Designing an antibody Fv against a bacterial TfoX N-terminal domain-containing protein

The target is a bacterial TfoX N-terminal domain-containing protein, with this sequence: MFGGYGLYHCSKFFGIIHKGRLYFKVTPKTISLYKGHGMKPFRPNAKQTLKSFYEMPPDILEDAERLVAWAQEAGKK

The starting design pairs heavy-chain and light-chain variable domains: VH: EVQLVESGGGLVQPGRSLRLSCAASGFTFDDYFNHWVRQAPGKGLEWVSGILDDEFDTDYADSVKGRFTISRDNAKNSLYLQMNSLRAEDTALYYCAKSLFSPYDARKHDYYWGQGTLVTVSS VL: DIQMTQSPSSLSASVGDRVTITCRASQSINKYLNWFQHKPGKAPKLLIYGASNLDSGVPSRFSGSGSGTDFTLTISSLQPEDFATYYCQQDYYFLSWTFGQGTKLEIK

The two are predicted to dock like this:
Amino acid sequence: MFGGYGLYHCSKFFGIIHKGRLYFKVTPKTISLYKGHGMKPFRPNAKQTLKSFYEMPPDILEDAERLVAWAQEAGKK
Amino acid sequence: EVQLVESGGGLVQPGRSLRLSCAASGFTFDDYFNHWVRQAPGKGLEWVSGILDDEFDTDYADSVKGRFTISRDNAKNSLYLQMNSLRAEDTALYYCAKSLFSPYDARKHDYYWGQGTLVTVSS
Amino acid sequence: DIQMTQSPSSLSASVGDRVTITCRASQSINKYLNWFQHKPGKAPKLLIYGASNLDSGVPSRFSGSGSGTDFTLTISSLQPEDFATYYCQQDYYFLSWTFGQGTKLEIK
């Protein structure tokens, strides 16, 4: 069951908004940042887990400068 | 011009393996999701497997799970399907397809399919 | 898994006829339903996306409607080139698609 929004930067799909939560695409370079904040991969429904997308930590969401930096990294090609 | 060209089909015996390739050109391959879809003789279209615009997230039809592996090489603009433990019921024309994320923000849809490569699994 | 059931499985119609094909999903898929046309020896071609949006270059005699579980493809005035098999397809879940069994349209 998907009912949310996809986020794009220059045609790159880099983020998901789903049920009031924000998820960004991770890479091998960045995944440890998300895990270090205790975040888990996106589960759009009971049967699926998208391993490339992790929830944004609340403290990053509340800090515009850091949120922009993490978004820029997620949107890199 | 958008092109998806499948190759690697052929005649193989049950229990053997085959690797299909799909070469992409005319678009930014890295921006798209990719799929394999097949059609057995006299049957309808059956989705086989899909992969996000990266190599991490994949999914498979139950009929092929554990036997087939989808992969992609974005540097080579190529999609692959490794088919192991082939069965007669895997006989089909195999299409490579591209898609975008299912749109909630759909200003653009972009479904495109190749012409297919034939796989015949027969004793 | 979402099951997609098309009706009818086949039909015959004359040039100029109005043709209606239906598709039912086993659970709500909102408007995440596409219609494809498939002719022998050709790749499948997208006609309608998001239940009701006509793809670029598709003739205006094609239209789609529906939401939730019940969807309809309509050809308002059948042309000789519309002889094909038509498939509905859900793309509600990430990556996984399900096709209906197809409707073969024969022109008399």

Residues are numbered sequentially along each chain, not by an antibody convention. All structures and binding outcomes here are computed, and none has been tested experimentally.

In the starting model, heavy-chain CDR-H2 presents acidic side chains: Asp53 and Asp54 form salt bridges with target Lys25, while Asp57 hydrogen-bonds to the target loop at Lys51 and Ser52. Heavy-chain Phe33 and Phe101 and light-chain Phe94 gather around target Phe13, and light-chain Tyr92 lies against target Met1 and Phe2. Each variant is built on, and compared with, the best design so far, called the template.

1. The first variant changes heavy-chain Asp57 to Tyr and light-chain Phe94 to Tyr. Asp57 hydrogen-bonds to target Lys51 and Ser52, while Phe94, in CDR-L3, nestles among target Phe2, Phe13, Ile16, Phe42, Pro44 and Leu50. With these substitutions introduced, predicted affinity falls, and no reliable pose emerges. Losing a carboxylate or pushing a hydroxyl into hydrophobic surroundings could each be responsible.

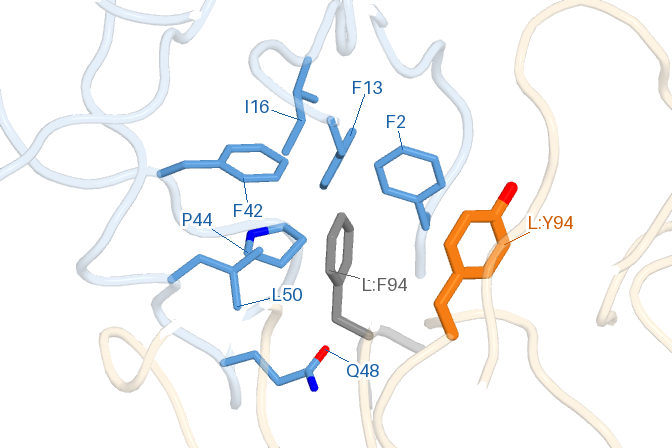
Light-chain Phe94 to Tyr, overlaid on the earlier pose near target Phe2, Phe13 and Leu50, with the old side chain gray, the new one orange and target residues blue. Throughout, dashed lines are the polar contacts of just the one model drawn; the text counts only contacts that most of the models share.

2. Heavy-chain Asp57 to Glu is tried alone. Besides its hydrogen bonds, the aspartate rests against target Leu50 and Lys51. As a result of the substitution, predicted affinity is lost, and the pose is uncertain. Glutamate keeps the charge but adds a methylene, which this template may not accommodate.

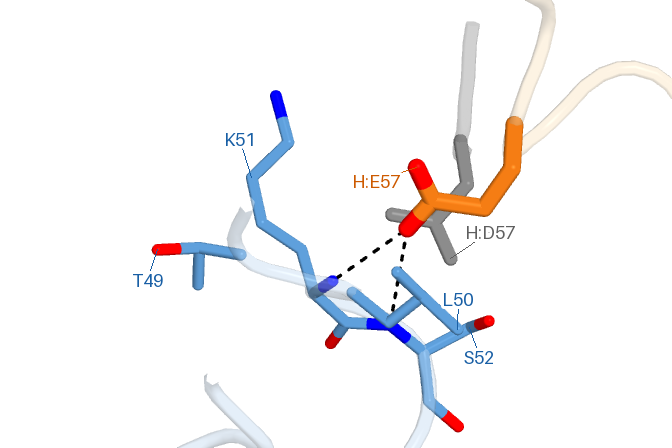
Heavy-chain Asp57 to Glu beside target Leu50, Lys51 and Ser52.

3. In CDR-L3, light-chain Tyr92 to Leu is paired with Tyr93 to His. Tyr92 contacts target Met1 and Phe2, and Tyr93 contacts target Asn45. Modelled affinity following the pair turns out lower, without a dependable pose. The smaller side chains may cover these loops less well, though their effects cannot be separated.

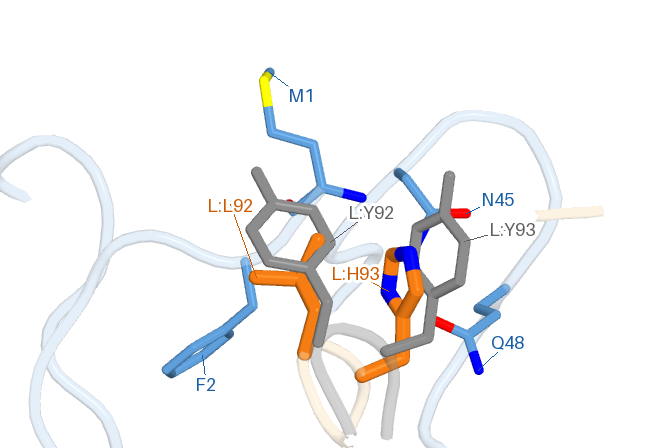
Light-chain Tyr92 to Leu and Tyr93 to His, overlaid on the earlier pose near target Met1, Phe2 and Asn45.

4. Heavy-chain Pro103 to Phe alters a CDR-H3 position with no consistent target contact. With the ring introduced, predicted affinity holds roughly steady, and the template stays. Phe103 reaches target Tyr5, Gly6, Tyr8 and Phe13, and light-chain Tyr93 picks up target Phe2, but light-chain Phe94 loses target Phe13. The gains and the loss may cancel.

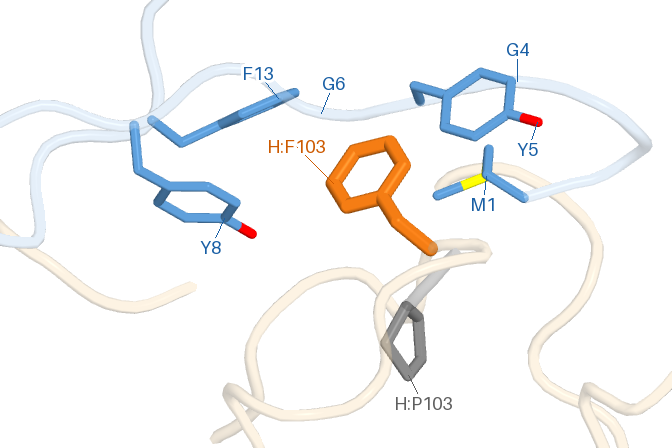
Heavy-chain Pro103 to Phe near target Tyr5, Gly6, Tyr8 and Phe13.

5. This variant combines heavy-chain Phe56 to Leu, Phe101 to Pro and Pro103 to Phe with light-chain Ser96 to Tyr. On the target, Phe56 touches Pro28 and Ser52, Phe101 touches Phe2, Gly6 and Phe13, and Ser96 grazes Gln48; Pro103 has no steady partner. As a result of these substitutions, predicted affinity is gained, and the variant becomes the template. Phe103 now spreads across target Phe2, Gly4, Tyr5, Gly6, Phe13 and Ile16, while the other new residues make only glancing contact. Heavy-chain Asp53 adds a salt bridge to target Lys12. Removing the ring at 101 plausibly frees this patch for Phe103, but no single substitution can be credited.

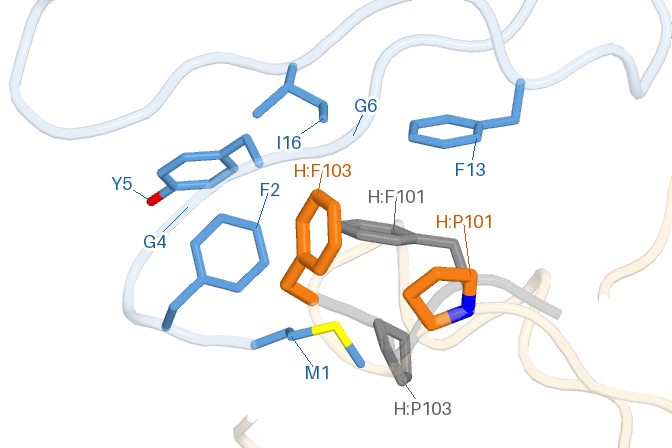
Heavy-chain Pro103 to Phe and Phe101 to Pro near target Phe2, Tyr5, Phe13 and Ile16.

6. Heavy-chain Asp105 to Gln replaces a CDR-H3 residue that only brushes target Tyr8. Computed affinity following the substitution turns out essentially unchanged, so it is not kept. Gln105 finds no lasting partner, which probably leaves the interface much as it was.

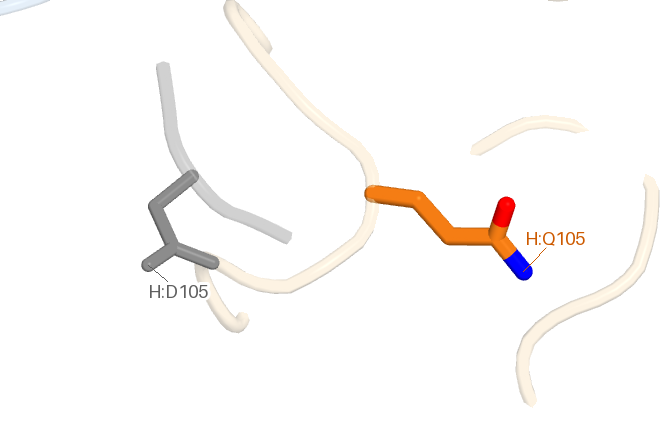
Heavy-chain Asp105 to Gln, with the old binder overlaid on the new pose and no target residue close enough to draw.

7. Heavy-chain Leu52 to Asp changes a CDR-H2 residue that skims target Ser52 and Phe53. With the aspartate introduced, predicted affinity rises, giving a new template. Asp52 hydrogen-bonds to target Ser52, and heavy-chain Ser102 gains a backbone hydrogen bond with target Met1. Meanwhile, heavy-chain Asp54 loses its bond to target Ser52, and light-chain Tyr93 leaves target Asn45. An acid probably suits this polar, lysine-rich surface better than an underused leucine.

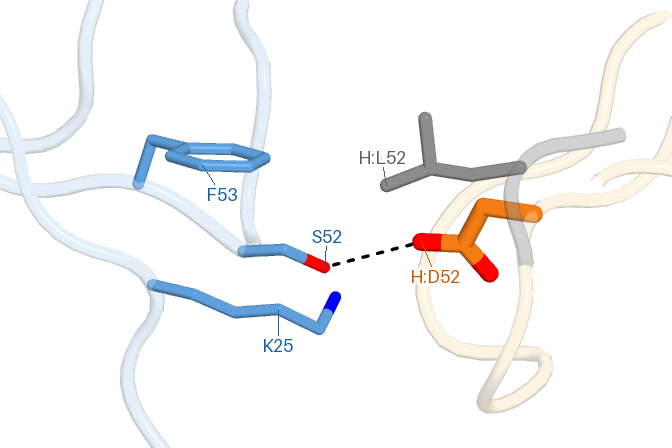
Heavy-chain Leu52 to Asp near target Lys25, Ser52 and Phe53.

8. Heavy-chain Phe33 to Tyr adds a hydroxyl to the CDR-H1 ring that leans on target Phe13. As a result, predicted affinity is neither gained nor lost to any clear degree, and Phe33 stays. Tyrosine makes the same contact, suggesting that the hydroxyl is tolerated but adds little.

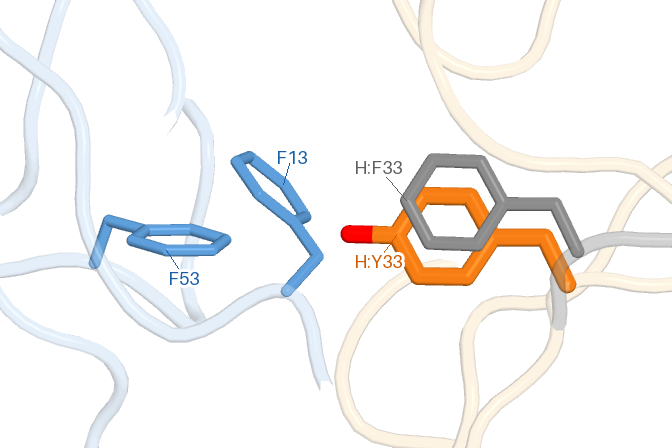
Heavy-chain Phe33 to Tyr beside target Phe13 and Phe53.

9. Heavy-chain Asp57 to Glu returns on the current template, where the aspartate still holds the target loop from Leu50 to Ser52. Predicted affinity following the substitution turns out higher, and Glu57 is carried forward. It keeps the hydrogen bonds to the Lys51 backbone and to Ser52. Heavy-chain Asp54 gains a salt bridge to target Lys12 and light-chain Tyr93 regains target Asn45, although heavy-chain Asp52 loses its hydrogen bond. The contrast with variant 2 suggests that the best side-chain length depends on the surroundings, which now include changes at heavy-chain 52 and 56.

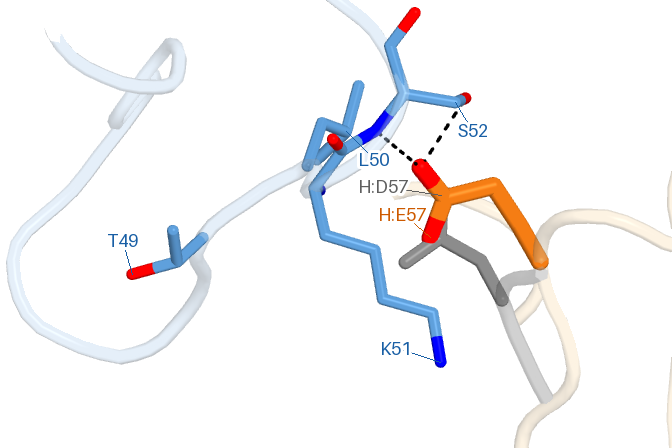
Heavy-chain Asp57 to Glu alongside target Thr49, Leu50, Lys51 and Ser52.

10. Heavy-chain Asp105 to Gln is combined with His109 to Arg; neither CDR-H3 residue touches the target consistently. With both introduced, modelled affinity rises, and this variant becomes the template. Gln105 lies against target Tyr5 and hydrogen-bonds to the Gly6 backbone, while Arg109 makes no steady contact. Heavy-chain Leu56 reaches target Lys25, and light-chain Tyr32 loses a hydrogen bond to target Met1. Glutamine's amide suits an exposed strand backbone, but it brought no predicted gain in variant 6, so Arg109 or the intervening substitutions may matter too.

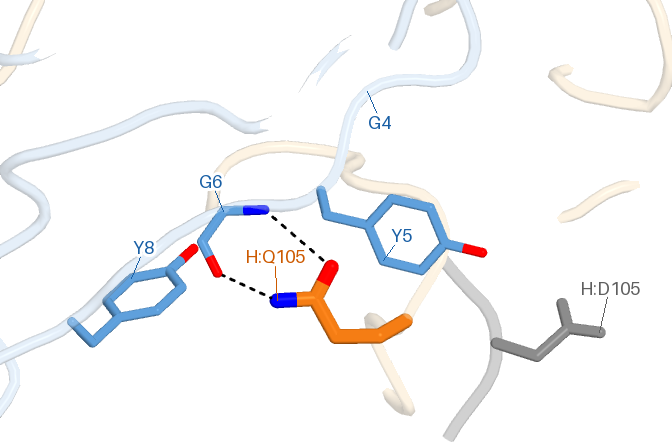
Heavy-chain Asp105 to Gln near target Gly4, Tyr5, Gly6 and Tyr8.

11. Heavy-chain Phe103 to Val replaces the ring covering target Met1, Phe2, Gly4, Tyr5, Gly6, Phe13 and Ile16. As a result, a great deal of predicted affinity is lost. Valine retains only Tyr5, Gly6 and Phe13, and a new salt bridge from heavy-chain Asp52 to target Lys25 does not compensate. Valine is hydrophobic but apparently too small to fill the site.

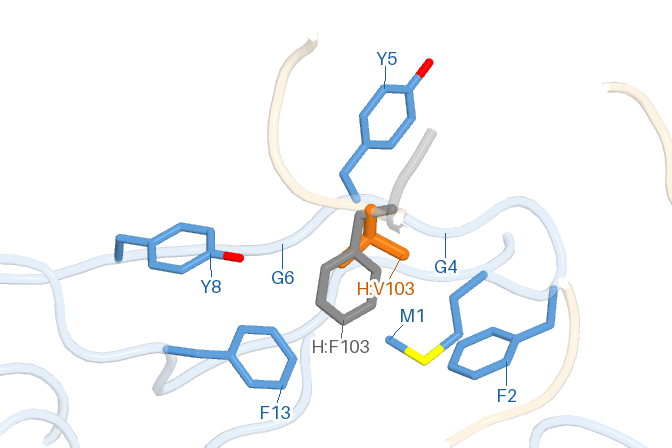
Heavy-chain Phe103 to Val near target Met1, Phe2, Tyr5 and Phe13.

12. Heavy-chain Leu56 to Met and Ser102 to Arg accompany light-chain Tyr32 to Ala and Asp91 to Glu. Leu56 touches target Lys25 and Ser52. The others surround target Met1: Ser102 hydrogen-bonds to its backbone, Asp91 grazes it, and Tyr32, in CDR-L1, lies against it while hydrogen-bonding to target Gly3. Computed affinity following these substitutions turns out far lower, with no trustworthy pose. Crowding at 102 and loss of the tyrosine ring are both plausible causes.

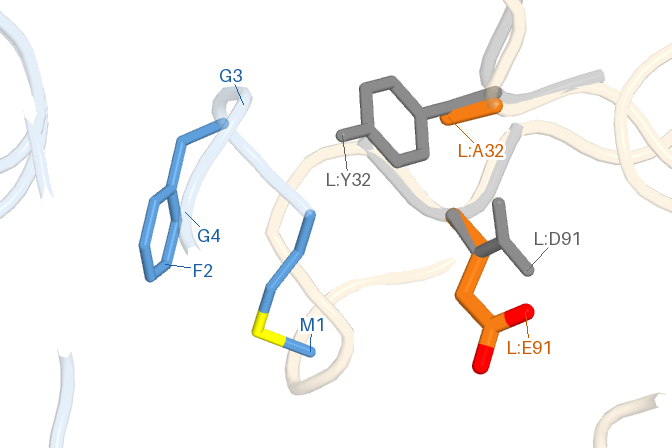
Light-chain Tyr32 to Ala and Asp91 to Glu, overlaid on the earlier pose near target Met1 through Gly4.

13. Heavy-chain Ser102 to His is paired with light-chain Asp91 to Glu, again changing the hydrogen-bonding serine and the lightly touching aspartate beside target Met1. With these introduced, predicted affinity falls sharply. Glu91 now presses against Met1, but His102 loses the hydrogen bonds and scarcely reaches it. Heavy-chain Leu56 leaves target Lys25, while heavy-chain Asp52 and Pro101 gain polar contacts with target Lys25 and Tyr8, respectively. Either larger side chain may disrupt the close approach of the two backbones.

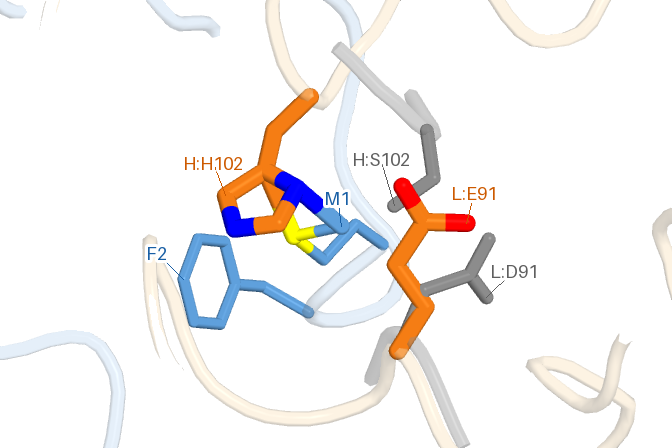
Heavy-chain Ser102 to His and light-chain Asp91 to Glu beside target Met1 and Phe2.

14. Heavy-chain Asp52 to Ile, Leu56 to Ile and Phe103 to Leu join light-chain Tyr92 to Pro. On the target, Asp52 brushes Ser52, Leu56 contacts Lys25 and Ser52, Phe103 covers the hydrophobic patch, and Tyr92 meets Phe2 through packing and a backbone hydrogen bond. As a result of these substitutions, predicted affinity drops steeply, and the pose is unresolved. Shrinking Phe103 echoes variant 11, and proline may distort CDR-L3, but the causes are not isolated.

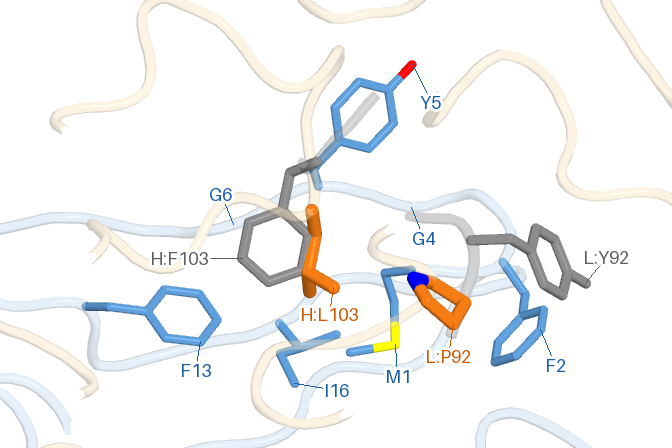
Heavy-chain Phe103 to Leu and light-chain Tyr92 to Pro near target Met1, Phe2, Tyr5 and Phe13.

15. Light-chain Tyr93 to Leu replaces a ring resting on target Asn45 and Gln48. Predicted affinity following the substitution turns out about the same, so the template is retained. Leucine keeps only the Gln48 contact, suggesting that Asn45 contributes little.

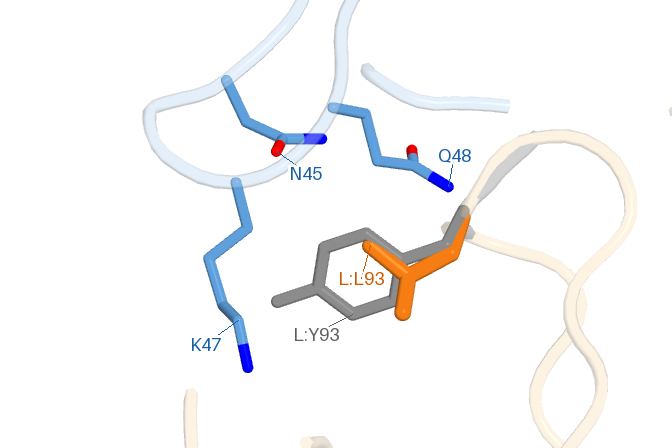
Light-chain Tyr93 to Leu near target Asn45, Lys47 and Gln48.

The best design is variant 10, which has a confidently modelled interface and is predicted to bind far better than the start. It carries heavy-chain Asp52, Leu56, Glu57, Pro101, Phe103, Gln105 and Arg109, plus light-chain Tyr96.

Its sequence is: VH: EVQLVESGGGLVQPGRSLRLSCAASGFTFDDYFNHWVRQAPGKGLEWVSGIDDDELETDYADSVKGRFTISRDNAKNSLYLQMNSLRAEDTALYYCAKSLPSFYQARKRDYYWGQGTLVTVSS VL: DIQMTQSPSSLSASVGDRVTITCRASQSINKYLNWFQHKPGKAPKLLIYGASNLDSGVPSRFSGSGSGTDFTLTISSLQPEDFATYYCQQDYYFLYWTFGQGTKLEIK

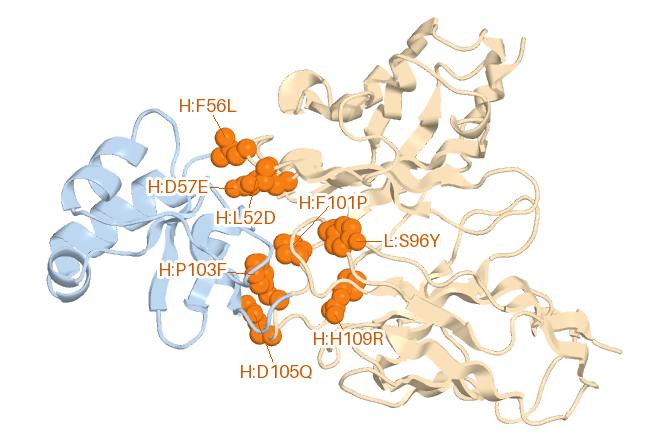
The final complex, with the target pale blue, the binder pale orange and side chains that differ from the start as orange spheres.

The predictions favor a large aromatic residue at heavy-chain 103, alongside Pro101, to cover the target patch around Phe2, Tyr5, Phe13 and Ile16. Nearby, they favor hydrogen bonds to the exposed backbone from target Met1 to Gly6, supplied by heavy-chain Ser102, Tyr104 and Gln105 and light-chain Tyr32 and Tyr92. Light-chain Phe94 adds hydrophobic cover over target Met1, Phe2 and Leu50.

On the polar side, the models favor an acidic CDR-H2. Heavy-chain Asp53 and Asp54 pair with target Lys12 and Lys25, Asp52 is preferred to leucine, and a carboxylate at 57 holds the Lys51–Ser52 loop, with its best length depending on context. Heavy-chain 33 accepts Phe or Tyr, and light-chain 93 accepts Tyr or Leu. The predictions argue against shrinking heavy-chain Phe103, enlarging heavy-chain Ser102 and light-chain Asp91 together, and combinations that remove the light-chain rings at 32 or 92.